Researcher: What is the target?

Modeller: It is a flavin reductase from Micromonospora, possibly just one domain of it. The binder is a nanobody aimed at a largely helical, mostly nonpolar surface. Structures and outcomes alike are computed, with nothing measured in a lab.

Researcher: The target sequence is: MAALDDRMGGEHLPRRPQWDCLACGREWPCDPARVRLAEAYGDSRINLAMYVGSLLFVATAELSDADPAELHERFIAWTR

The starting nanobody is: EVQLVESGGGLVQAGGSLRLSCVASGIDLGDYMRAWYRQPPGNERDWVATIFYDFIADADSVKGRFTVSRDNAKNTLYLQMNSLEPEDTATYYCWDFYNPIWGQGTLVTVSS

The predicted pose of the binder on its target:
């Protein structure tokens, strides 16, 4: 996996393979991570959705027992 | 209206092969993220494989035996299943992570 950059919401970074937040322990992306990612991408909703989609691609295998509708809500839906 | 329609399931002997298709309508699935899931009888849906652009990830249980591909001109996702085992018996569903709707699924039964 490529290293996460500063657009991942600063210190609110995902712990792999569990995908909980290293800082707050909630499911990543947590609210602070979402804010930081949205700020990093400005008004480019497409680029944000694609970047988070690339993370979801990795997370799909590691969270393979998760409901895919929940994964959509968790990773994708908020990027719009 | 978005629809996903799976087909190609059936009864097959262990060691056999099947090719599943998922035709999408109402959306252009393009290079975005699509996946195959399967639901064994009496169990929850399990992830099988995901395709994102040209990148593919697959579950350890199917690695080397199943191949995901897509034909964007036909708006179709494929799952080529080889060396089938009885534990592959399930209803197979395709999924689009950006348009989260399920189709009816297609049943694959693998007999020993």
């Amino acid at each position: 996996m490529a290293a996460l950059d500063d657009r991942m919401g600063g210190e609110h970074l995902p712990r792999r393979p569990q995908w909980d937040c290293l800082a707050c322990g909630r499911e990543w992306p947590c609210d602070p991570a979402r804010v930081r990612l949205a700020e990093a991408y400005g008004d480019s909703r497409i680029n944000l959705a694609m970047y988070v989609g690339s993370l979801l691609f990795v997370a799909t295998a590691e969270l393979s027992d998760a409901d895919p509708a929940e994964l959509h809500e968790r990773f994708i839906a908020w990027t719009r | 209206e978005v629809q996903l329609v799976e087909s190609g399931g059936g009864l097959v002997q262990a060691g056999g092969s099947l090719r599943l298709s998922c035709v999408a309508s109402g959306i252009d699935l393009g290079d975005y993220m699509r996946a195959w899931y399967r639901q064994p009888p009496g169990n929850e849906r399990d992830w099988v494989a995901t395709i994102f652009y040209d990148f593919i990830a697959d579950a350890d249980s199917v690695k080397g035996r199943f191949t995901v591909s897509r034909d964007n001109a036909k708006n179709t996702l494929y799952l080529q299943m080889n060396s089938l085992e009885p534990e592959d018996t399930a209803t197979y569903y395709c999924w689009d992570f950006y348009n989260p709707i399920w189709g009816q699924g297609t049943l694959v039964t693998v007999s020993s």

Numbering runs sequentially along each chain. How do they meet?

Modeller: The nanobody's CDR1 and CDR2 cover the target's helix from Met50 to Phe57. CDR3 and nearby framework residues lie against the target's Pro68, with CDR3 extending to His72 and Ile76.

Researcher: The first step edits the nanobody twice: tryptophan in place of Tyr32 in CDR1, and arginine in place of Phe97 in CDR3. What happens?

Modeller: The pair is predicted to weaken binding greatly. Tyr32 rests on the target's Met50, and Phe97 on its Leu56, Pro68 and Leu71, but the variant has no reliable pose. A charge in that greasy patch could be costly, though neither edit is isolated.

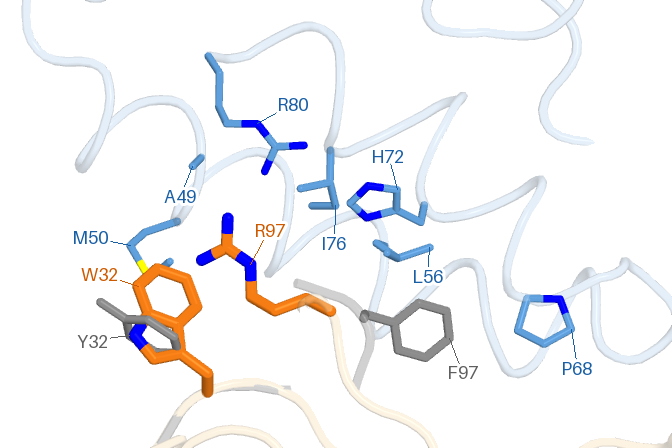
Trp32 and Arg97 are overlaid on the earlier pose near the target's Met50, Leu56 and Pro68, with old side chains gray, new ones orange and target residues blue. Dashes in these pictures mark polar contacts in a single prediction; some don't hold up in repeat predictions, and the text doesn't count them.

Researcher: What about proline in place of Phe52, in CDR2?

Modeller: It scores far below the starting design. Phe52 covers the target's Gly53, Ser54 and Phe57, whereas the variant cannot be placed with confidence. Proline probably removes that cover and may distort the loop.

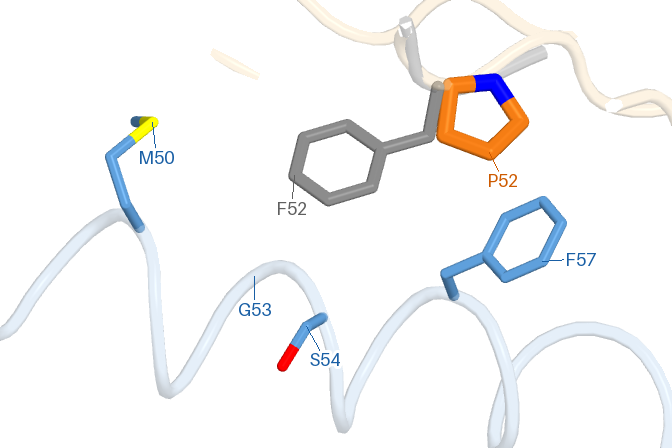
Pro52 is overlaid on the earlier pose beside the target's Gly53, Ser54 and Phe57.

Researcher: And valine in place of Pro100, in CDR3?

Modeller: That is predicted to be harmless, without being helpful. Both compact side chains meet the target's His72. The nanobody's Tyr98 loses its hydrogen bond to the backbone of the target's Ala49, at no evident cost. Proline stays.

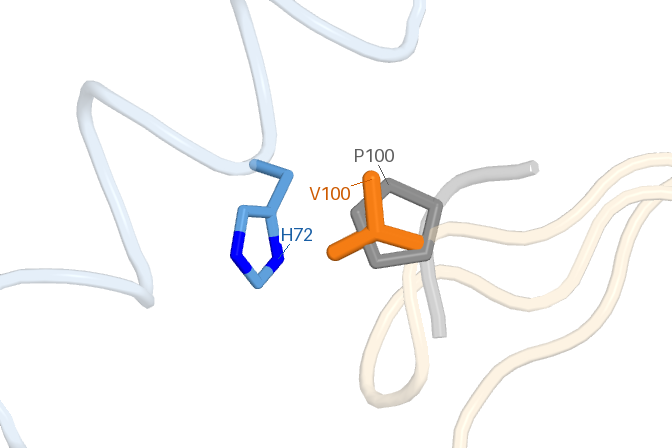
Valine in place of Pro100 is shown with the target's His72.

Researcher: How does leucine in place of Phe52 fare?

Modeller: It scores about level with the starting design, which stands. Leucine gives up the target's Gly53 but retains Ser54 and Phe57, so an aromatic ring seems dispensable here.

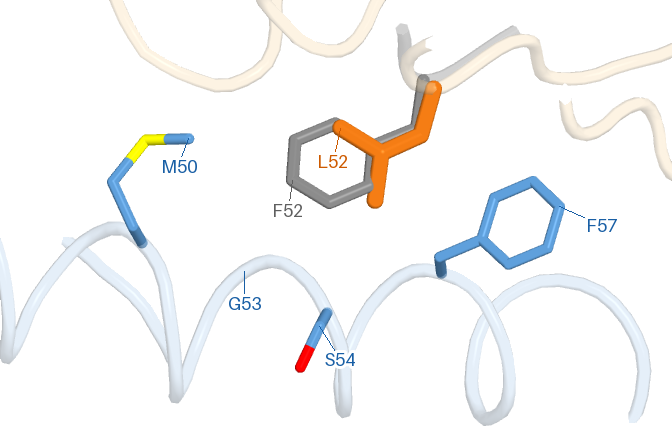
Leucine in place of Phe52 is shown with the target's Gly53, Ser54 and Phe57.

Researcher: What about proline in place of Ala57, in CDR2?

Modeller: The variant is predicted to bind far worse. Alanine touches the target's Phe57, and with proline no dependable pose emerges. Proline restricts the backbone and lacks an amide hydrogen, which may disturb this strand.

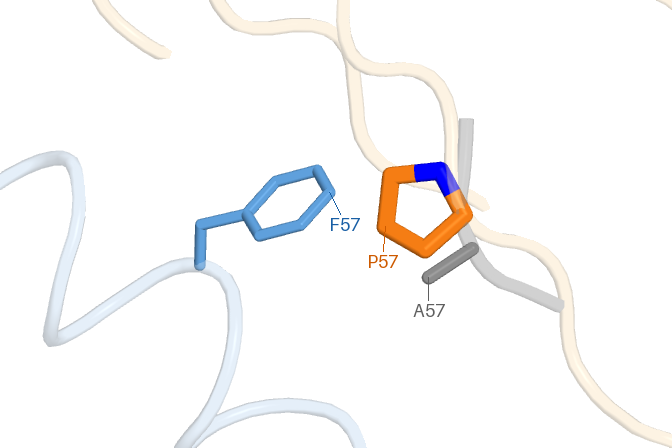
Proline in place of Ala57 is shown by the target's Phe57.

Researcher: And tyrosine in place of Phe97?

Modeller: Predicted binding hardly changes, so phenylalanine remains. Either ring lies against the target's Leu56, Pro68 and Leu71, with a backbone hydrogen bond to its His72. The added hydroxyl appears to be merely tolerated.

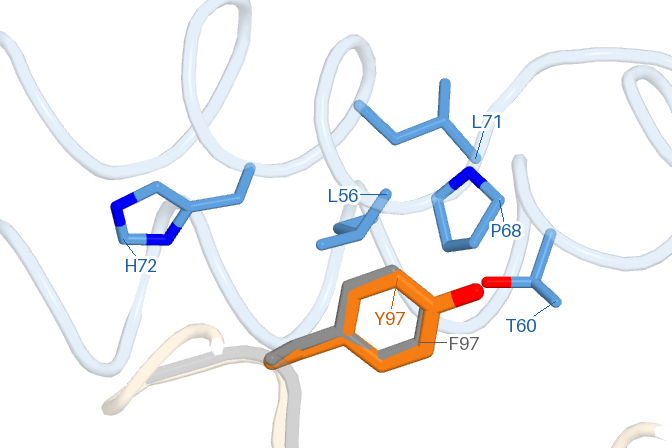
Tyrosine in place of Phe97 is shown with the target's Leu56, Pro68, Leu71 and His72.

Researcher: Next is phenylalanine in place of Tyr98, in CDR3.

Modeller: It outperforms the starting design in silico and becomes the best design so far. The hydrogen bond to the target's Ala49 goes, but the ring now packs against Ala49 and Gly53 as well as Met50 and Ile76. Closer nonpolar contact apparently outweighs the lost bond.

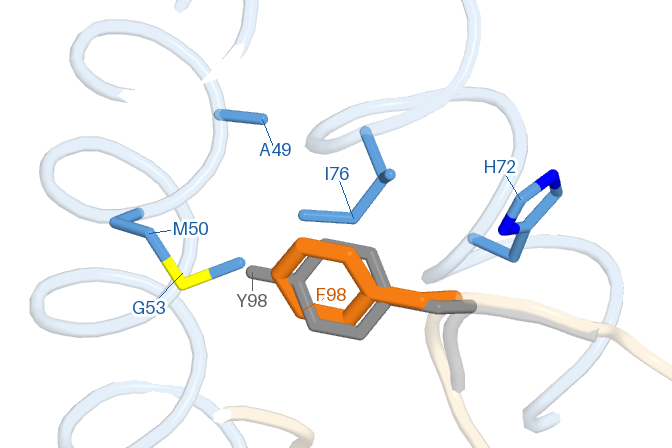
Phenylalanine in place of Tyr98 is shown with the target's Ala49, Met50, Gly53 and Ile76.

Researcher: What does leucine in place of Met33, in CDR1, do?

Modeller: It is predicted to strengthen binding and is carried forward. Methionine here touches the target's Leu56 and Phe57; leucine also reaches Gly53. Its branched, less flexible shape may fit the helix better. The nanobody's Thr50 also gains the target's Thr60, while its Phe98 slips off the target's Ala49.

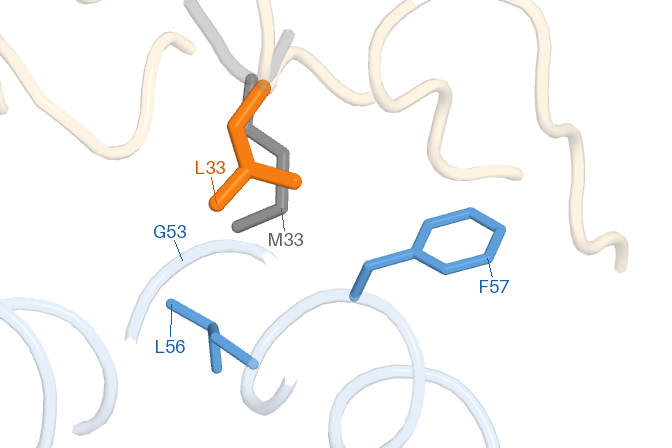
Leucine in place of Met33 is shown with the target's Gly53, Leu56 and Phe57.

Researcher: And valine in place of Phe97?

Modeller: That scores far below the best design so far. The ring spans the target's Leu56, Thr60, Pro68 and Leu71, and the variant yields no trustworthy pose. Valine is nonpolar but probably too short to fill that space.

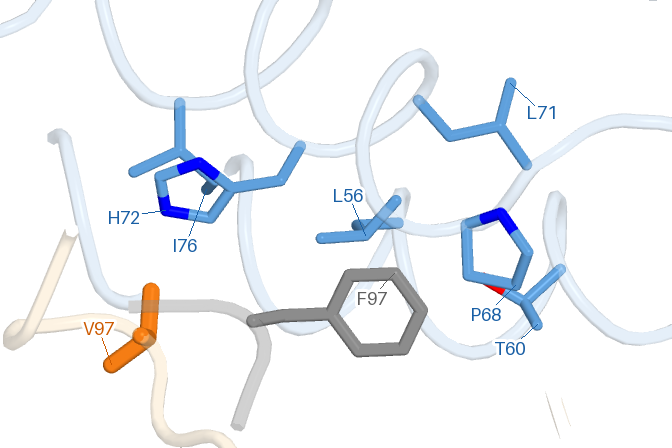
Valine in place of Phe97 is shown with the target's Leu56, Thr60, Pro68 and Leu71.

Researcher: What about histidine in place of Tyr53 with threonine in place of Ile56, both in CDR2?

Modeller: Together they are predicted to be harmless, but neither is kept. Histidine sits on the target's Met50, which tyrosine only grazes, while the nanobody's Phe98 trades Met50 for the target's Ala49. Threonine, like isoleucine, just brushes the target's Phe57.

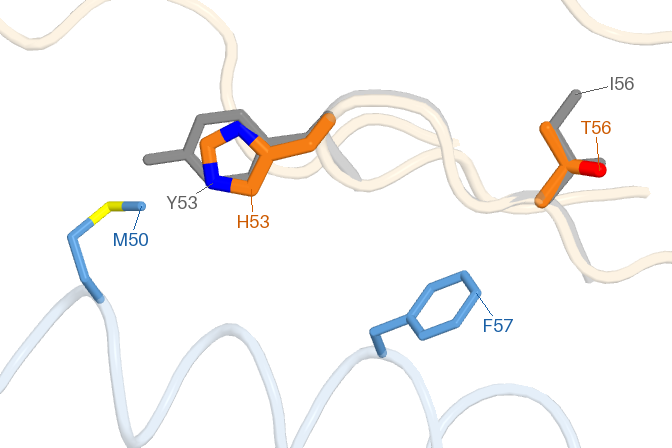
His53 and Thr56 are shown with the target's Met50 and Phe57.

Researcher: And serine in place of Asp28, in CDR1?

Modeller: It scores much the same and is set aside. Neither side chain makes lasting contact with the target, so the charge probably matters little.

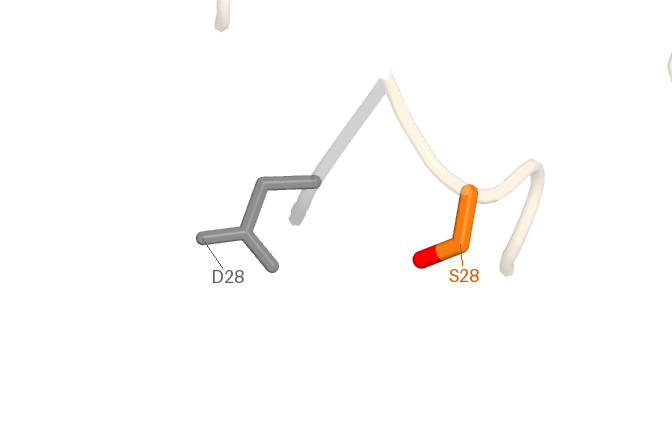
Serine in place of Asp28 is shown with the old binder overlaid on the new pose and no target residue close enough to draw.

Researcher: How about tyrosine in place of Asp58, in CDR2?

Modeller: Predicted binding is essentially unchanged, and aspartate stays. Neither residue engages the target steadily, so the ring seems to have nothing to pack against.

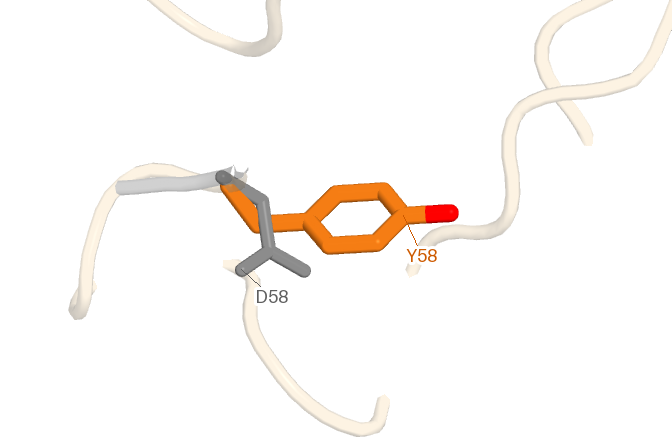
Tyrosine in place of Asp58 is shown with no target residue close enough to draw.

Researcher: What does threonine in place of Ile56 do alone?

Modeller: It roughly ties the best design so far in silico and is not adopted. Both residues only skim the target's Phe57, suggesting a position at the rim where polarity is tolerated.

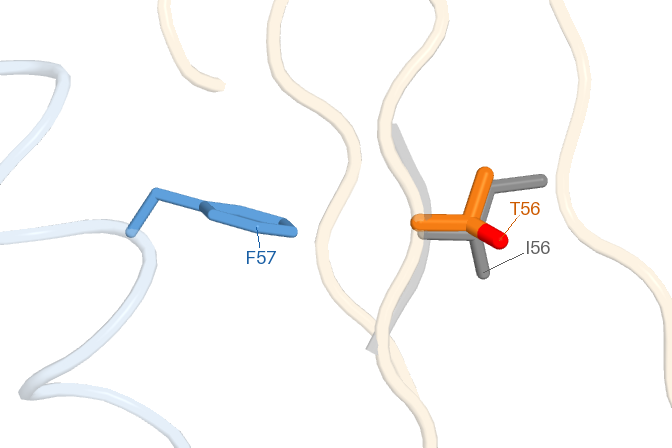
Threonine in place of Ile56 is shown with the target's Phe57.

Researcher: And methionine in place of Phe98?

Modeller: It underperforms in silico, so the ring stays. Phenylalanine lies against the target's Met50, Gly53 and Ile76, whereas methionine only grazes Ala49, His72 and Ile76. The nanobody's Tyr32 picks up the target's Ala49 and Gly53, but apparently cannot make up for a broad, rigid ring.

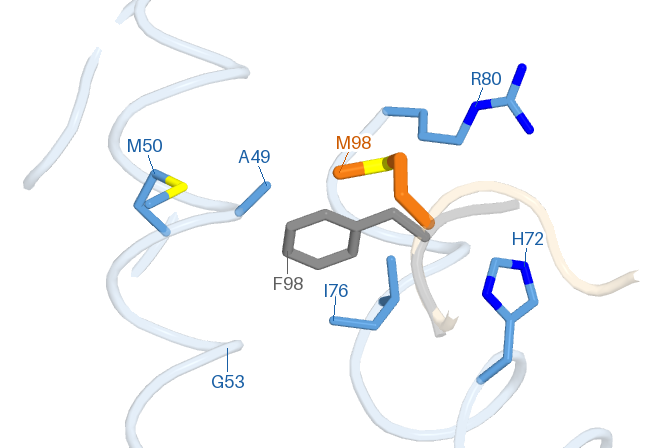
Methionine in place of Phe98 is shown with the target's Ala49, Met50, Gly53 and Ile76.

Researcher: What about leucine in place of Ala57 with glutamate in place of Asn99, in CDR3?

Modeller: The pair is predicted to be helpful and is carried forward. Leucine keeps the target's Phe57 and extends to Ala61. Glutamate lightly touches the target's His72 and Arg80, where asparagine has no steady contact. The nanobody's Phe98 swaps the target's Gly53 for Ala49, and its backbone gains a hydrogen bond to Arg80. Extra packing and charge attraction are both plausible, but cannot be separated.

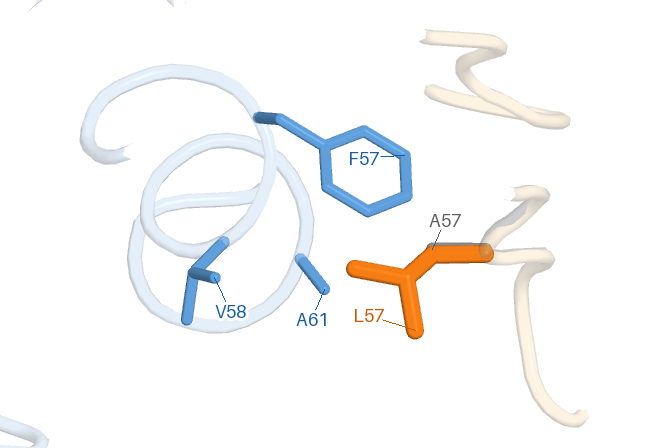
Leucine in place of Ala57 is shown with the target's Phe57, Val58 and Ala61.

Researcher: And leucine in place of Trp95 with glutamate in place of Phe98, both in CDR3?

Modeller: This variant is predicted to bind worse and is dropped. Leucine holds the target's Pro68 but loses Ala69. Glutamate gives up packing on the target's Ala49 and Ile76, though its backbone bonds to His72 as well as Arg80. The nanobody's Phe97 also loses the target's Leu71. Reduced nonpolar contact is a likely cause, and either edit could be responsible.

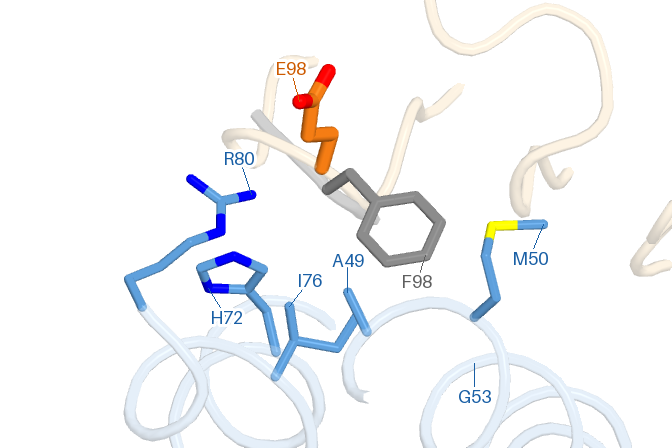
Glutamate in place of Phe98 is shown with the target's Ala49, His72, Ile76 and Arg80.

Researcher: What about valine in place of Phe52 with leucine in place of Pro100?

Modeller: They are predicted to be very harmful together. Phe52 now covers the target's Met50, Gly53, Ser54 and Phe57, and Pro100 meets its His72, but the variant has no convincing pose. Valine may be too small, though the leucine could also contribute.

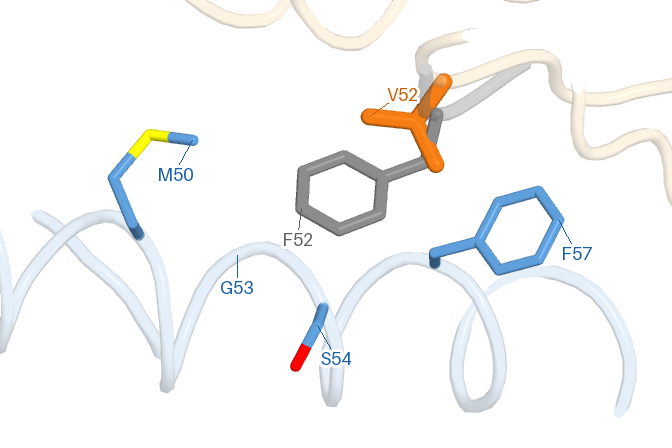
Valine in place of Phe52 is shown with the target's Met50, Gly53, Ser54 and Phe57.

Researcher: And isoleucine in place of Phe52?

Modeller: It scores below the best design so far. Isoleucine keeps the target's Ser54 and Phe57 but loses Met50 and Gly53. Leucine makes the same contacts without penalty in the earlier design, so contacts alone do not explain this. Branching next to the backbone, or the intervening edits, may matter.

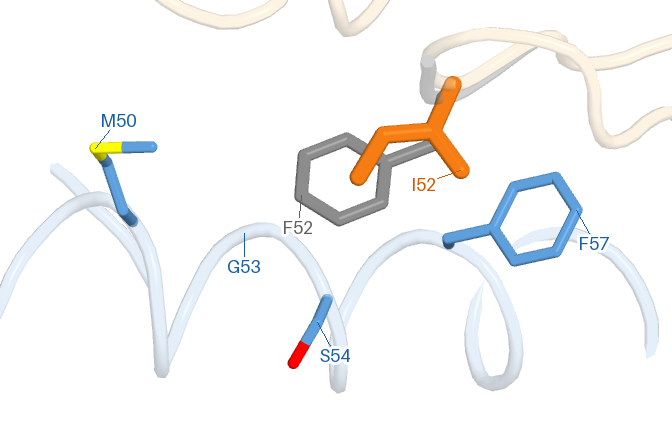
Isoleucine in place of Phe52 is shown with the target's Met50, Gly53, Ser54 and Phe57.

Researcher: Which design is best overall?

Modeller: The one carrying Leu33, Leu57, Phe98 and Glu99. It is predicted to bind far better than the start, with a confidently modelled interface. Its sequence is: EVQLVESGGGLVQAGGSLRLSCVASGIDLGDYLRAWYRQPPGNERDWVATIFYDFILDADSVKGRFTVSRDNAKNTLYLQMNSLEPEDTATYYCWDFFEPIWGQGTLVTVSS

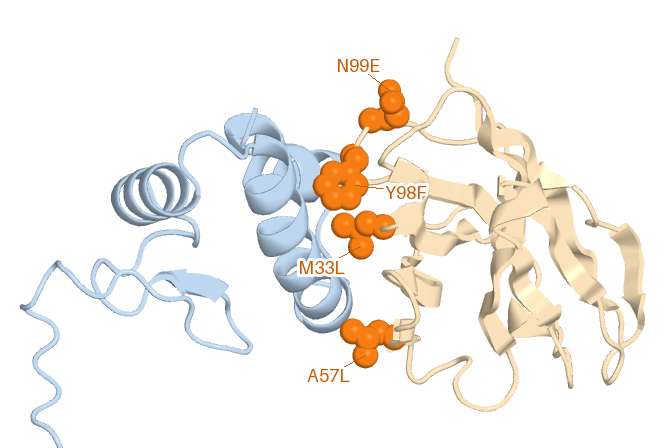
The final complex shows the target in pale blue, the binder in pale orange and the changed side chains as orange spheres.

Researcher: So what does this target want from a binder?

Modeller: The predictions favor broad nonpolar cover of its helices. On the nanobody, that means an aromatic ring at 97 against the target's Leu56 and Pro68, phenylalanine at 98 by its Ile76, and leucine at 33 and phenylalanine at 52 around its Gly53 and Phe57. Leucine at 57 and glutamate at 99 are favored as a pair, while the nanobody's Tyr37, Trp47, Trp95 and Trp102 complete the modelled interface. Positions 28, 56 and 58 offer little gain from the edits tried. The predictions argue against proline at 52 or 57, isoleucine at 52, valine at 97 and methionine at 98, and, more tentatively, against charges at 97 or 98.